Side-chain replacements in an antibody Fv directed at a MoaD/ThiS family protein

The target, a MoaD/ThiS family protein from an unclassified Sphingomonas, has the sequence: MTSVLFFGHLADRLGRQIDVPVDGATTVAEIRRELAARGEGFAELSDPRIRISVDQAIVGEDHPVPADAEVAFLPILSGG

The starting Fv is: VH: QVQLVQSGGGVVQPGRSLKLSCLASGYTFTERFMNWVKQRPGRGLEWIGRIKPKSGTTHYNQDFKDRFTISRDKSKNTLYLQMNSLRPEDTAVYYCARTVHLNFADWGQGTLVTVSS VL: DIQMTQSPSTLSASVGDRVTITCKASENIDEFLSWYQQKPGKAPKLLIYGASSLQTGVPSRFSGSGSGTDFTLTISSLQPDDFATYYCGQNYQYPRTFGQGTKVEVK

This is the structural model for those sequences.
């Protein structure tokens, strides 16, 4: 199971964390697409301005997602 | 409140080994990545590596990978740094640090290691 | 590896001065830059994350700006508690890397 974390306003809408099953072939693009396809608040995850980290490193869409990964969706921080 | 209490330092001869400890409290230990950071006297900060406390999976700075090992004991909420084949350039203060929002939000008090012949 | 270069290395200032410290990354790190304060014999303390966000409990006289490769830490009116060494660190990729530090000392 991969832990998916949500930050900022995403956390308010989706909660702080969900667990997602992944296989060895899963990529960042695949996680983003699969979650966004859930609709409602998840649809926002398709926004390319939302950065994605895997194991606390900012990564591109082709990056692999290991089964023990932490995947975070990081919106642009607002000046609070 | 989060606390990281370090132990295990000291003076050792070159070629010897030392194991540093970092006791964590005030949060669920498995929820945050833990790190080791080195600071030589009069020099800046060097990241050694991090561990995922839940799985035990590590990632190292290549400069340290051959001689240093990061581990943890989940039952004791304790992070470890095993340092082998110590050299004079390993003389430093070693910090454990907890990552929050990709950043080192909480730091231990530091442990001095002195390697001298 | 991403190299982080701070300037100046040492800065002499008086209480009340506006202090500016710069940090340059060798490649793009977006906004994933943190600032740390360290006093002698103490651990570093996180001041600013995400280039411009204040850590809880940090006085508002501290501010950060920048993105990409060029970043600035500003202390709007230096206080006695602010004489310390300041480090930037990037959180974009592994290995994590830090600037060499800027010592802010009494003029």
């Amino acid at each position: 199971m991969t832990s998916v974390l949500f930050f900022g306003h995403l956390a308010d809408r989706l909660g702080r964390q969900i667990d997602v099953p992944v296989d060895g072939a899963t990529t960042v693009a695949e996680i983003r697409r699969e979650l966004a396809a859930r609709g409602e608040g998840f649809a926002e995850l398709s926004d390319p301005r939302i950065r994605i980290s895997v194991d606390q490193a900012i990564v591109g869409e082709d990056h692999p997602v290991p089964a023990d990964a932490e995947v975070a969706f990081l919106p642009i921080l607002s000046g609070g | 409140q989060v606390q990281l209490v370090q132990s295990g330092g000291g003076v050792v001869q070159p070629g010897r080994s030392l194991k540093l400890s970092c006791l964590a409290s005030g949060y669920t230990f498995t929820e945050r990545f833990m790190n080791w950071v080195k600071q030589r006297p009069g020099r800046g900060l060097e990241w050694i590596g991090r561990i995922k406390p839940k799985s035990g999976t590590t990632h190292y700075n290549q400069d340290f990978k051959d001689r240093f090992t990061i581990s943890r004991d989940k039952s004791k909420n304790t992070l470890y740094l095993q340092m082998n084949s110590l050299r004079p350039e390993d003389t430093a203060v070693y910090y454990c640090a907890r990552t929050v929002h990709l950043n080192f939000a909480d730091w231990g008090q530091g442990t001095l290691v002195t390697v001298s012949s | 590896d991403i190299q982080m270069t701070q300037s100046p290395s040492t800065l002499s200032a008086s209480v009340g001065d506006r202090v500016t410290i710069t940090c340059k990354a060798s490649e793009n790190i977006d906004e994933f830059l943190s600032w740390y304060q360290q006093k002698p014999g103490k651990a570093p303390k996180l001041l600013i994350y995400g280039a411009s966000s204040l850590q809880t409990g940090v006085p508002s006289r501290f501010s950060g700006s920048g993105s990409g490769t060029d970043f600035t830490l500003t202390i709007s009116s230096l206080q006695p508690d602010d004489f310390a060494t300041y480090y930037c660190g990037q959180n974009y990729q592994y290995p994590r890397t830090f600037g060499q530090g800027t010592k802010v000392e009494v003029k």

Residues are numbered sequentially along each chain, not by an antibody convention. The site comprises the target loop D55–I58, the strand residues R51, S53, E70 and L74, and further loop residues at F7, D68, A69 and P75–G79. Initially the heavy chain meets target F7, D55, Q56, D68 and E70, while the light chain meets R51, D55–I58 and L74. All structures and effects described here come from computation rather than experiment.

1. Light-chain Y49F/Y94H is predicted to be damaging, and the starting design is retained. Framework position 49 makes no stable target contact with either side chain. In CDR-L3, Y94 hydrogen-bonds to the backbone of target D55 and rests against A57, whereas histidine only lies against Q56, making this replacement the likelier cause.

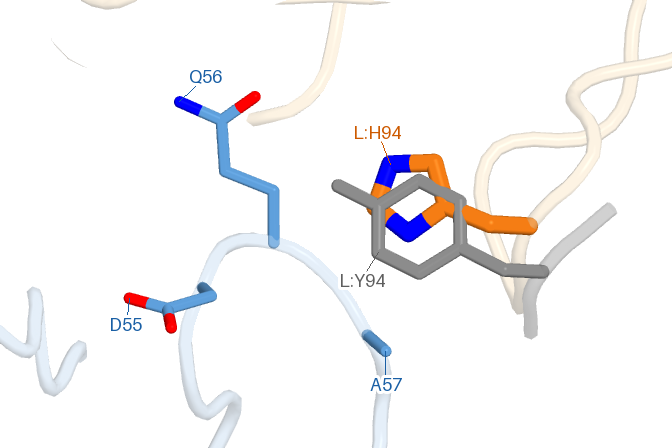
Light-chain Y94H, with the old side chain in gray, the new in orange, and target D55, Q56 and A57 in blue. Here and below, any dashes link polar atoms that lie close in one sampled model; the text follows the consensus of the predictions, so the two can differ.

2. Heavy-chain R32K/S55L/T99S with light-chain Y92K is predicted to be advantageous and becomes the best design so far. In CDR-H3, S99 hydrogen-bonds to target Q56 through both backbone and side chain, where threonine merely packed. Heavy-chain L55 keeps contact with target D68 without serine's hydrogen bond, and heavy-chain K32 remains near the like charge of target R16. Light-chain K92 preserves the contacts with target I58. The bonds to Q56 plausibly explain the gain, although no replacement is isolated.

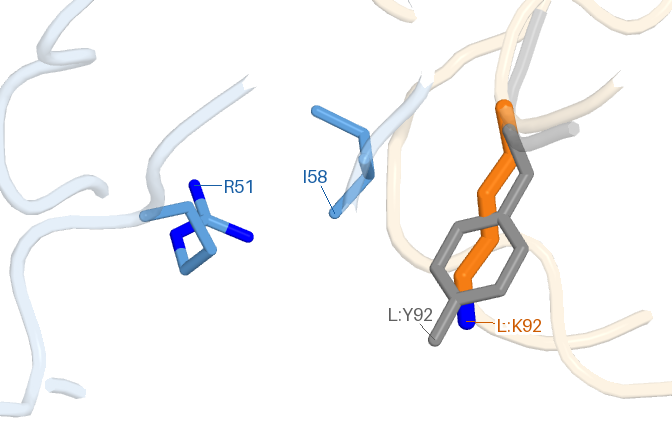
Light-chain Y92K beside target R51 and I58.

3. Heavy-chain H101V is also predicted to be advantageous and is carried forward. Histidine at this CDR-H3 position touches target F7, while valine reaches F7, S53, Q56 and L74. Neighbouring heavy-chain L102 shifts from target Q56 to F7, and a salt bridge between heavy-chain R50 and target D55 is lost. A compact, nonpolar side chain appears to suit the hydrophobic surface of F7 and L74.

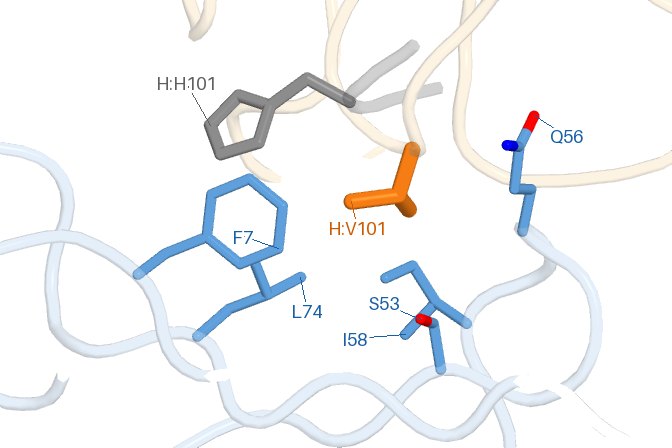
Heavy-chain H101V among target F7, S53, Q56, I58 and L74.

4. Combining heavy-chain L55Y with light-chain Y94G is predicted to be severely damaging, and the mutant is dropped. No reliable binding mode emerges, so its contacts are unknown. Tyrosine adds bulk beside target D68, while glycine removes the ring that met target D55, Q56 and A57 and may loosen CDR-L3.

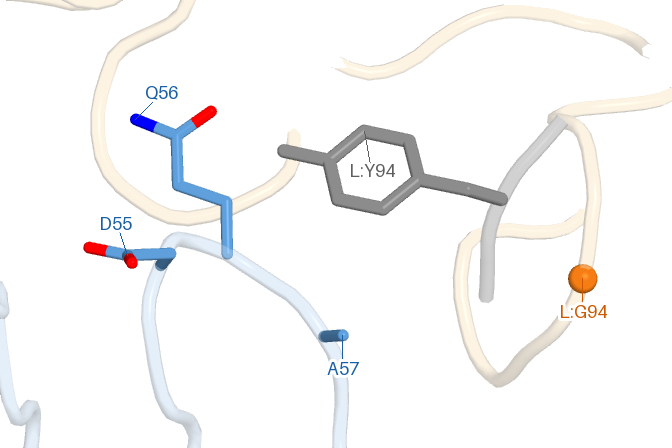
Light-chain Y94G beside target D55, Q56 and A57.

5. Light-chain K92V is predicted to be tolerated, but as a neutral change it is not adopted. Valine loses the packing against target I58, and light-chain Y94 loses contact with target Q56. The main-chain hydrogen bond to I58 survives, suggesting that this CDR-L3 position contributes largely through its backbone.

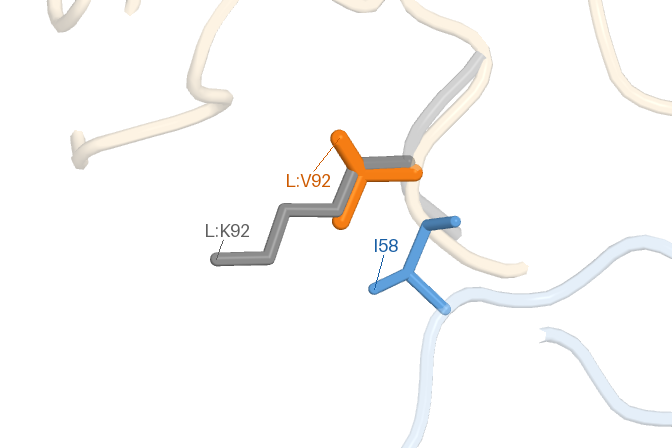
Light-chain K92V next to target I58.

6. For heavy-chain F33A with light-chain Y94G, the predicted effect is strongly damaging, and neither is kept. The complex cannot be modelled with confidence. F33 in CDR-H1 normally lies across target D55, Q56 and E70, so the mutant removes aromatic cover that both chains give to the same loop. Either loss could be responsible.

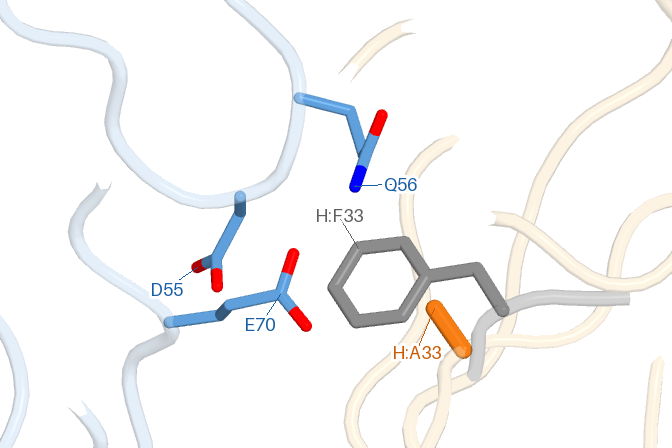
Heavy-chain F33A facing target D55, Q56 and E70.

7. Heavy-chain V100T with light-chain K92Y is predicted to be advantageous, giving a new best design so far. Threonine, like valine, only grazes target Q56, and the restored tyrosine makes the same contacts with target I58 as lysine. These contacts do not explain the gain. It may be indirect, since light-chain E31 acquires a hydrogen bond to the backbone of target L77, although some packing against target S53 and R51 disappears.

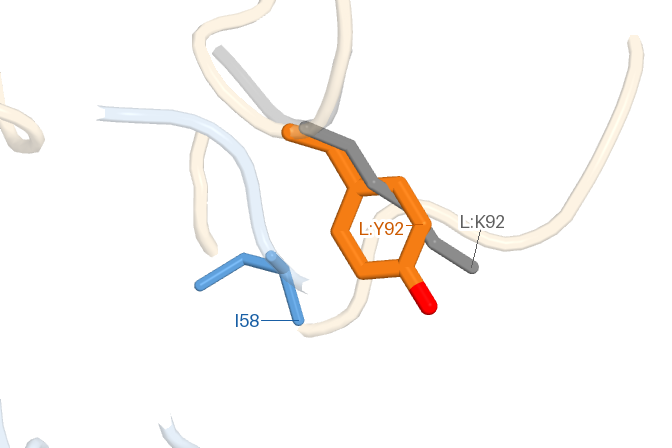
Light-chain K92Y next to target I58.

8. Heavy-chain F33D/L55I/S99D with light-chain Y92E is predicted to be highly damaging and is discarded. No dependable arrangement of the complex is found. The aspartates replace the ring over target D55 and E70 and the serine bonded to target Q56. Repulsion from this acidic surface is a reasonable inference, though the replacements beside target D68 and I58 may contribute.

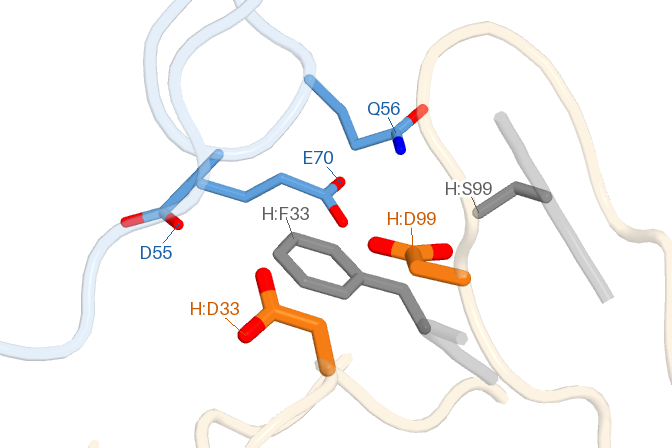
Heavy-chain F33D/S99D with target D55, Q56 and E70.

9. A severely damaging effect is predicted for heavy-chain L102R with light-chain D30R/N91R/Y92L, which is set aside. Its placement on the target is uncertain. D30 in CDR-L1 had formed a salt bridge with target R51, which arginine would be expected to repel. The other arginines put charge where leucine met target F7 and bulk where asparagine brushed target Q56.

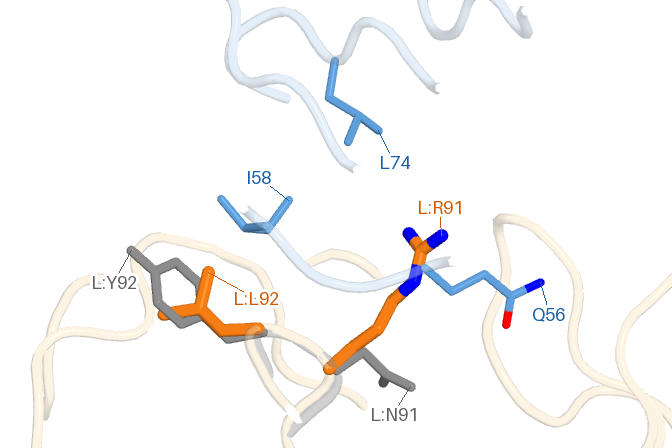
Light-chain N91R/Y92L, superimposed on the earlier design's pose, with target Q56, I58 and L74.

10. Heavy-chain T57F is predicted to be tolerated, leaving the best design so far unchanged. Threonine in CDR-H2 hydrogen-bonds to target D68, whereas phenylalanine finds no lasting contact. That bond therefore seems dispensable, perhaps because heavy-chain K52 also holds D68.

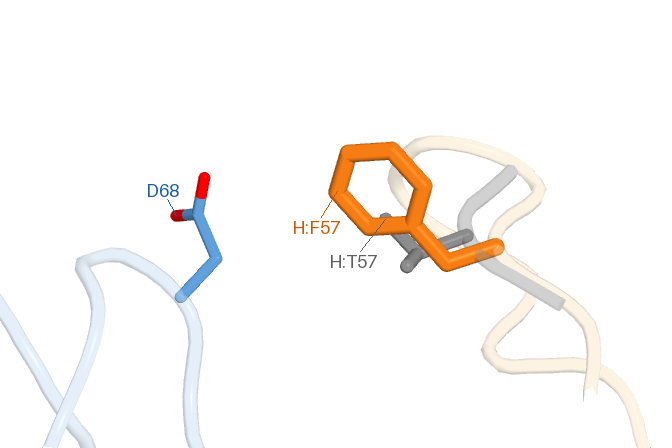
Heavy-chain T57F near target D68.

11. Heavy-chain R50L/L55F with light-chain S52G/Y94R is predicted to be tolerated, with no net change, and is not carried forward. Heavy-chain L50 gives up the salt bridge to target D55, present again in the parent design, while heavy-chain H59 gains a possibly compensating hydrogen bond to D55. Light-chain R94 keeps tyrosine's contacts with the target D55 backbone and A57, and adds a bond to the V54 backbone. Heavy-chain F55 still touches target D68, and light-chain G52 loses only marginal contacts.

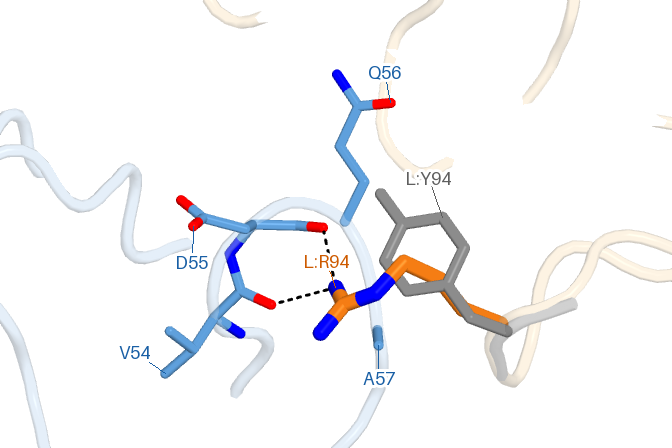
Light-chain Y94R along target V54, D55, Q56 and A57.

12. Heavy-chain K52N/L55S with light-chain Y92L/R96Y is predicted to be strongly damaging and is rejected. In CDR-H2, N52 retains a bond to the backbone of target D68 but loses lysine's salt bridges to D55 and D68, and heavy-chain S55 scarcely reaches D68. Hydrogen bonds from heavy-chain T57 and light-chain E31 also vanish, while heavy-chain K54 gains one to target S3. Both light-chain replacements preserve their contacts, so the lost salt bridges are the leading, though unproven, explanation.

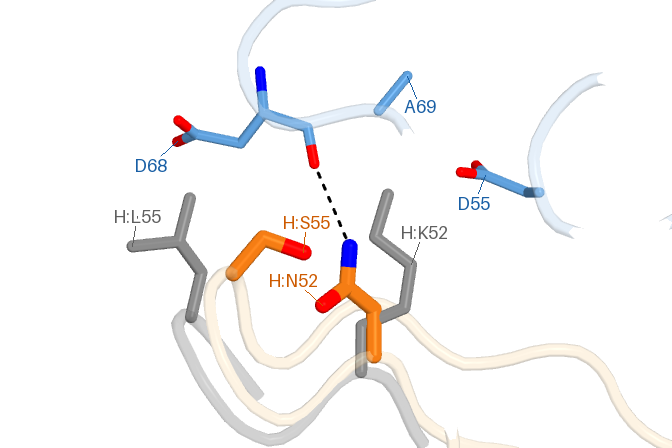
Heavy-chain K52N/L55S with target D55, D68 and A69.

13. The mutant carrying heavy-chain K52D and light-chain F32Y/S52D/Y92W is predicted to be highly damaging and is not retained. It yields no trustworthy model of the complex. Aspartate in place of the lysine bridging target D55 and D68 probably turns attraction into repulsion. The effects of larger rings beside target R51, I58 and L74, and of a new charge near S78, cannot be separated from this.

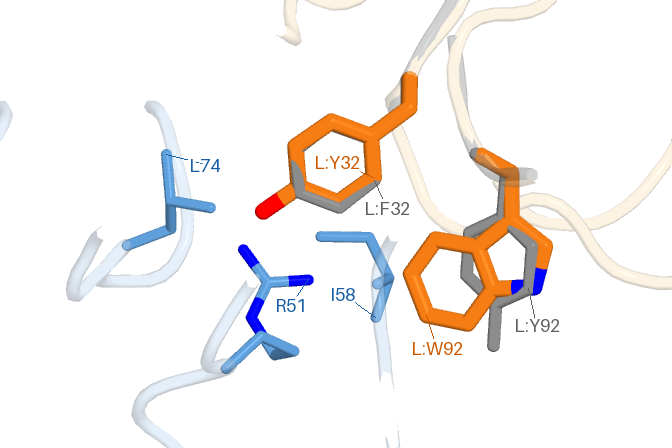
Light-chain F32Y/Y92W, superimposed on the earlier design's pose, with target R51, I58 and L74.

14. Heavy-chain F33Y with light-chain F32L/N91G/Y94F is predicted to be severely damaging and is dropped. Heavy-chain Y33 keeps its packing and adds a hydrogen bond to target D55, so the cost more probably lies in the light chain. There, L32 no longer touches target R51, F94 lacks the hydroxyl that bonded to the target D55 backbone, and E31 loses its polar links to target R51 and L77. Light-chain position 91 remains peripheral.

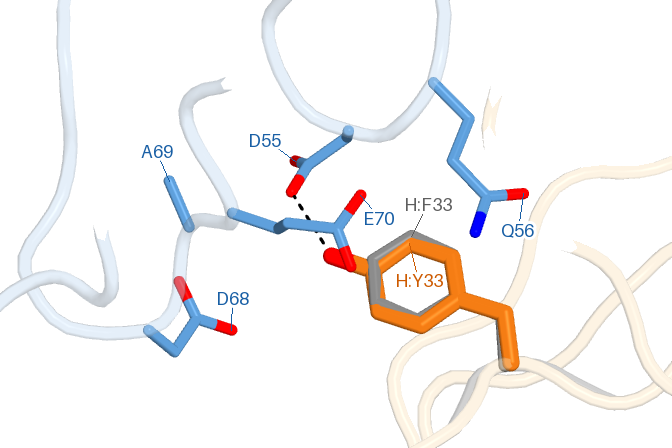
Heavy-chain F33Y among target D55, Q56, D68, A69 and E70.

15. On its own, heavy-chain L55F is predicted to be tolerated without benefit, so leucine stays. Both side chains rest against target D68, and the ring apparently adds nothing useful.

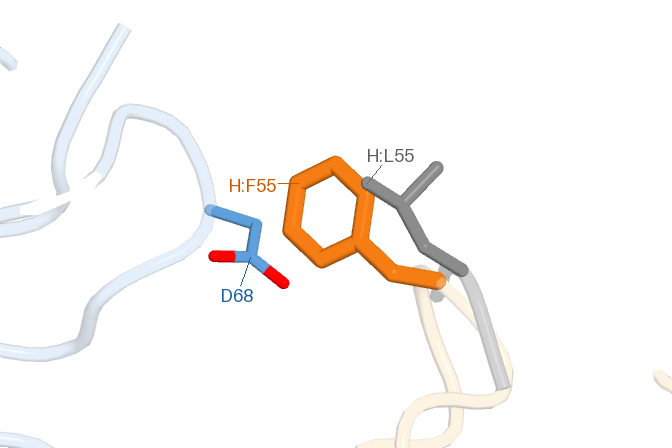
Heavy-chain L55F against target D68.

16. The reversion heavy-chain V101H is predicted to be damaging, and valine is kept. Histidine retains contact with target Q56 but not with F7 or L74, and heavy-chain L102 also leaves F7. Together with mutant 3, this supports a preference for compact hydrophobic packing here.

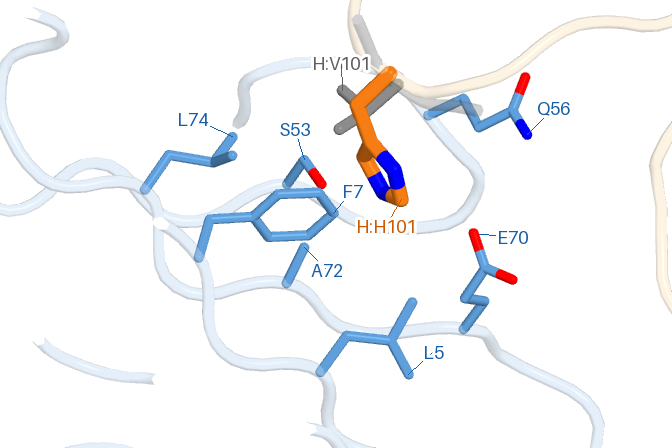
Heavy-chain V101H amid target residues including F7, S53, Q56 and L74.

17. Heavy-chain L55N/T57N is predicted to be tolerated, making little difference, and is not adopted. Both asparagines hydrogen-bond to target D68, replacing leucine's packing and threonine's bond. This part of CDR-H2 seems to accept polar and nonpolar contacts alike.

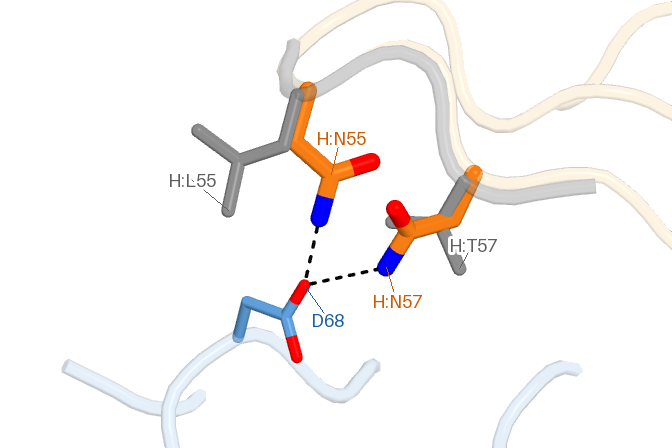
Heavy-chain L55N/T57N beside target D68.

The best design overall is mutant 7, with the sequence: VH: QVQLVQSGGGVVQPGRSLKLSCLASGYTFTEKFMNWVKQRPGRGLEWIGRIKPKLGTTHYNQDFKDRFTISRDKSKNTLYLQMNSLRPEDTAVYYCARSTVLNFADWGQGTLVTVSS VL: DIQMTQSPSTLSASVGDRVTITCKASENIDEFLSWYQQKPGKAPKLLIYGASSLQTGVPSRFSGSGSGTDFTLTISSLQPDDFATYYCGQNYQYPRTFGQGTKVEVK

It carries heavy-chain R32K/S55L/T99S/V100T/H101V and the original light chain. It is predicted to be far better than the starting design, and its interface is modelled with confidence.

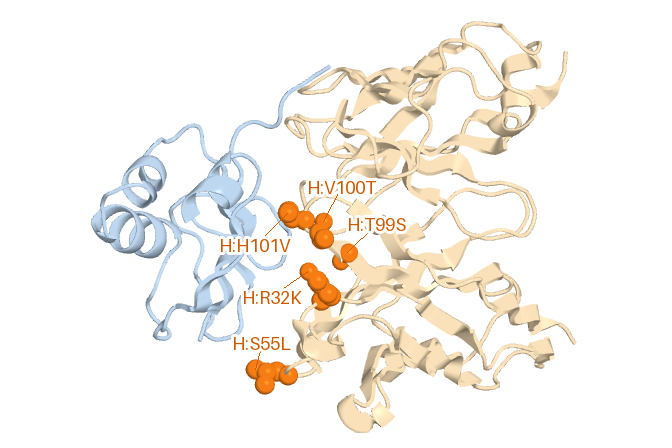
The final complex, with the target in pale blue, the Fv in pale orange, and side chains that differ from the start as orange spheres.

Taken together, the predictions favor a binder that surrounds the target D55–I58 loop and complements the charges on either side. The clearest preference is for valine over histidine at heavy-chain 101, against target F7 and L74. Evidence from combined replacements points to an aromatic ring at heavy-chain 33, a positive charge at heavy-chain 52 between target D55 and D68, and a small hydrogen-bonding residue at heavy-chain 99 for target Q56. In the light chain, they favor acidic D30 and E31 and aromatic F32 around target R51, a backbone bond from position 92 to target I58, and a side chain at 94 able to donate a hydrogen bond to the target D55 backbone. Heavy-chain 55 and 57 are permissive. The predictions argue against negative charge facing target D55, D68 and E70, positive charge facing target R51 or F7, and truncation of heavy-chain F33 or light-chain Y94.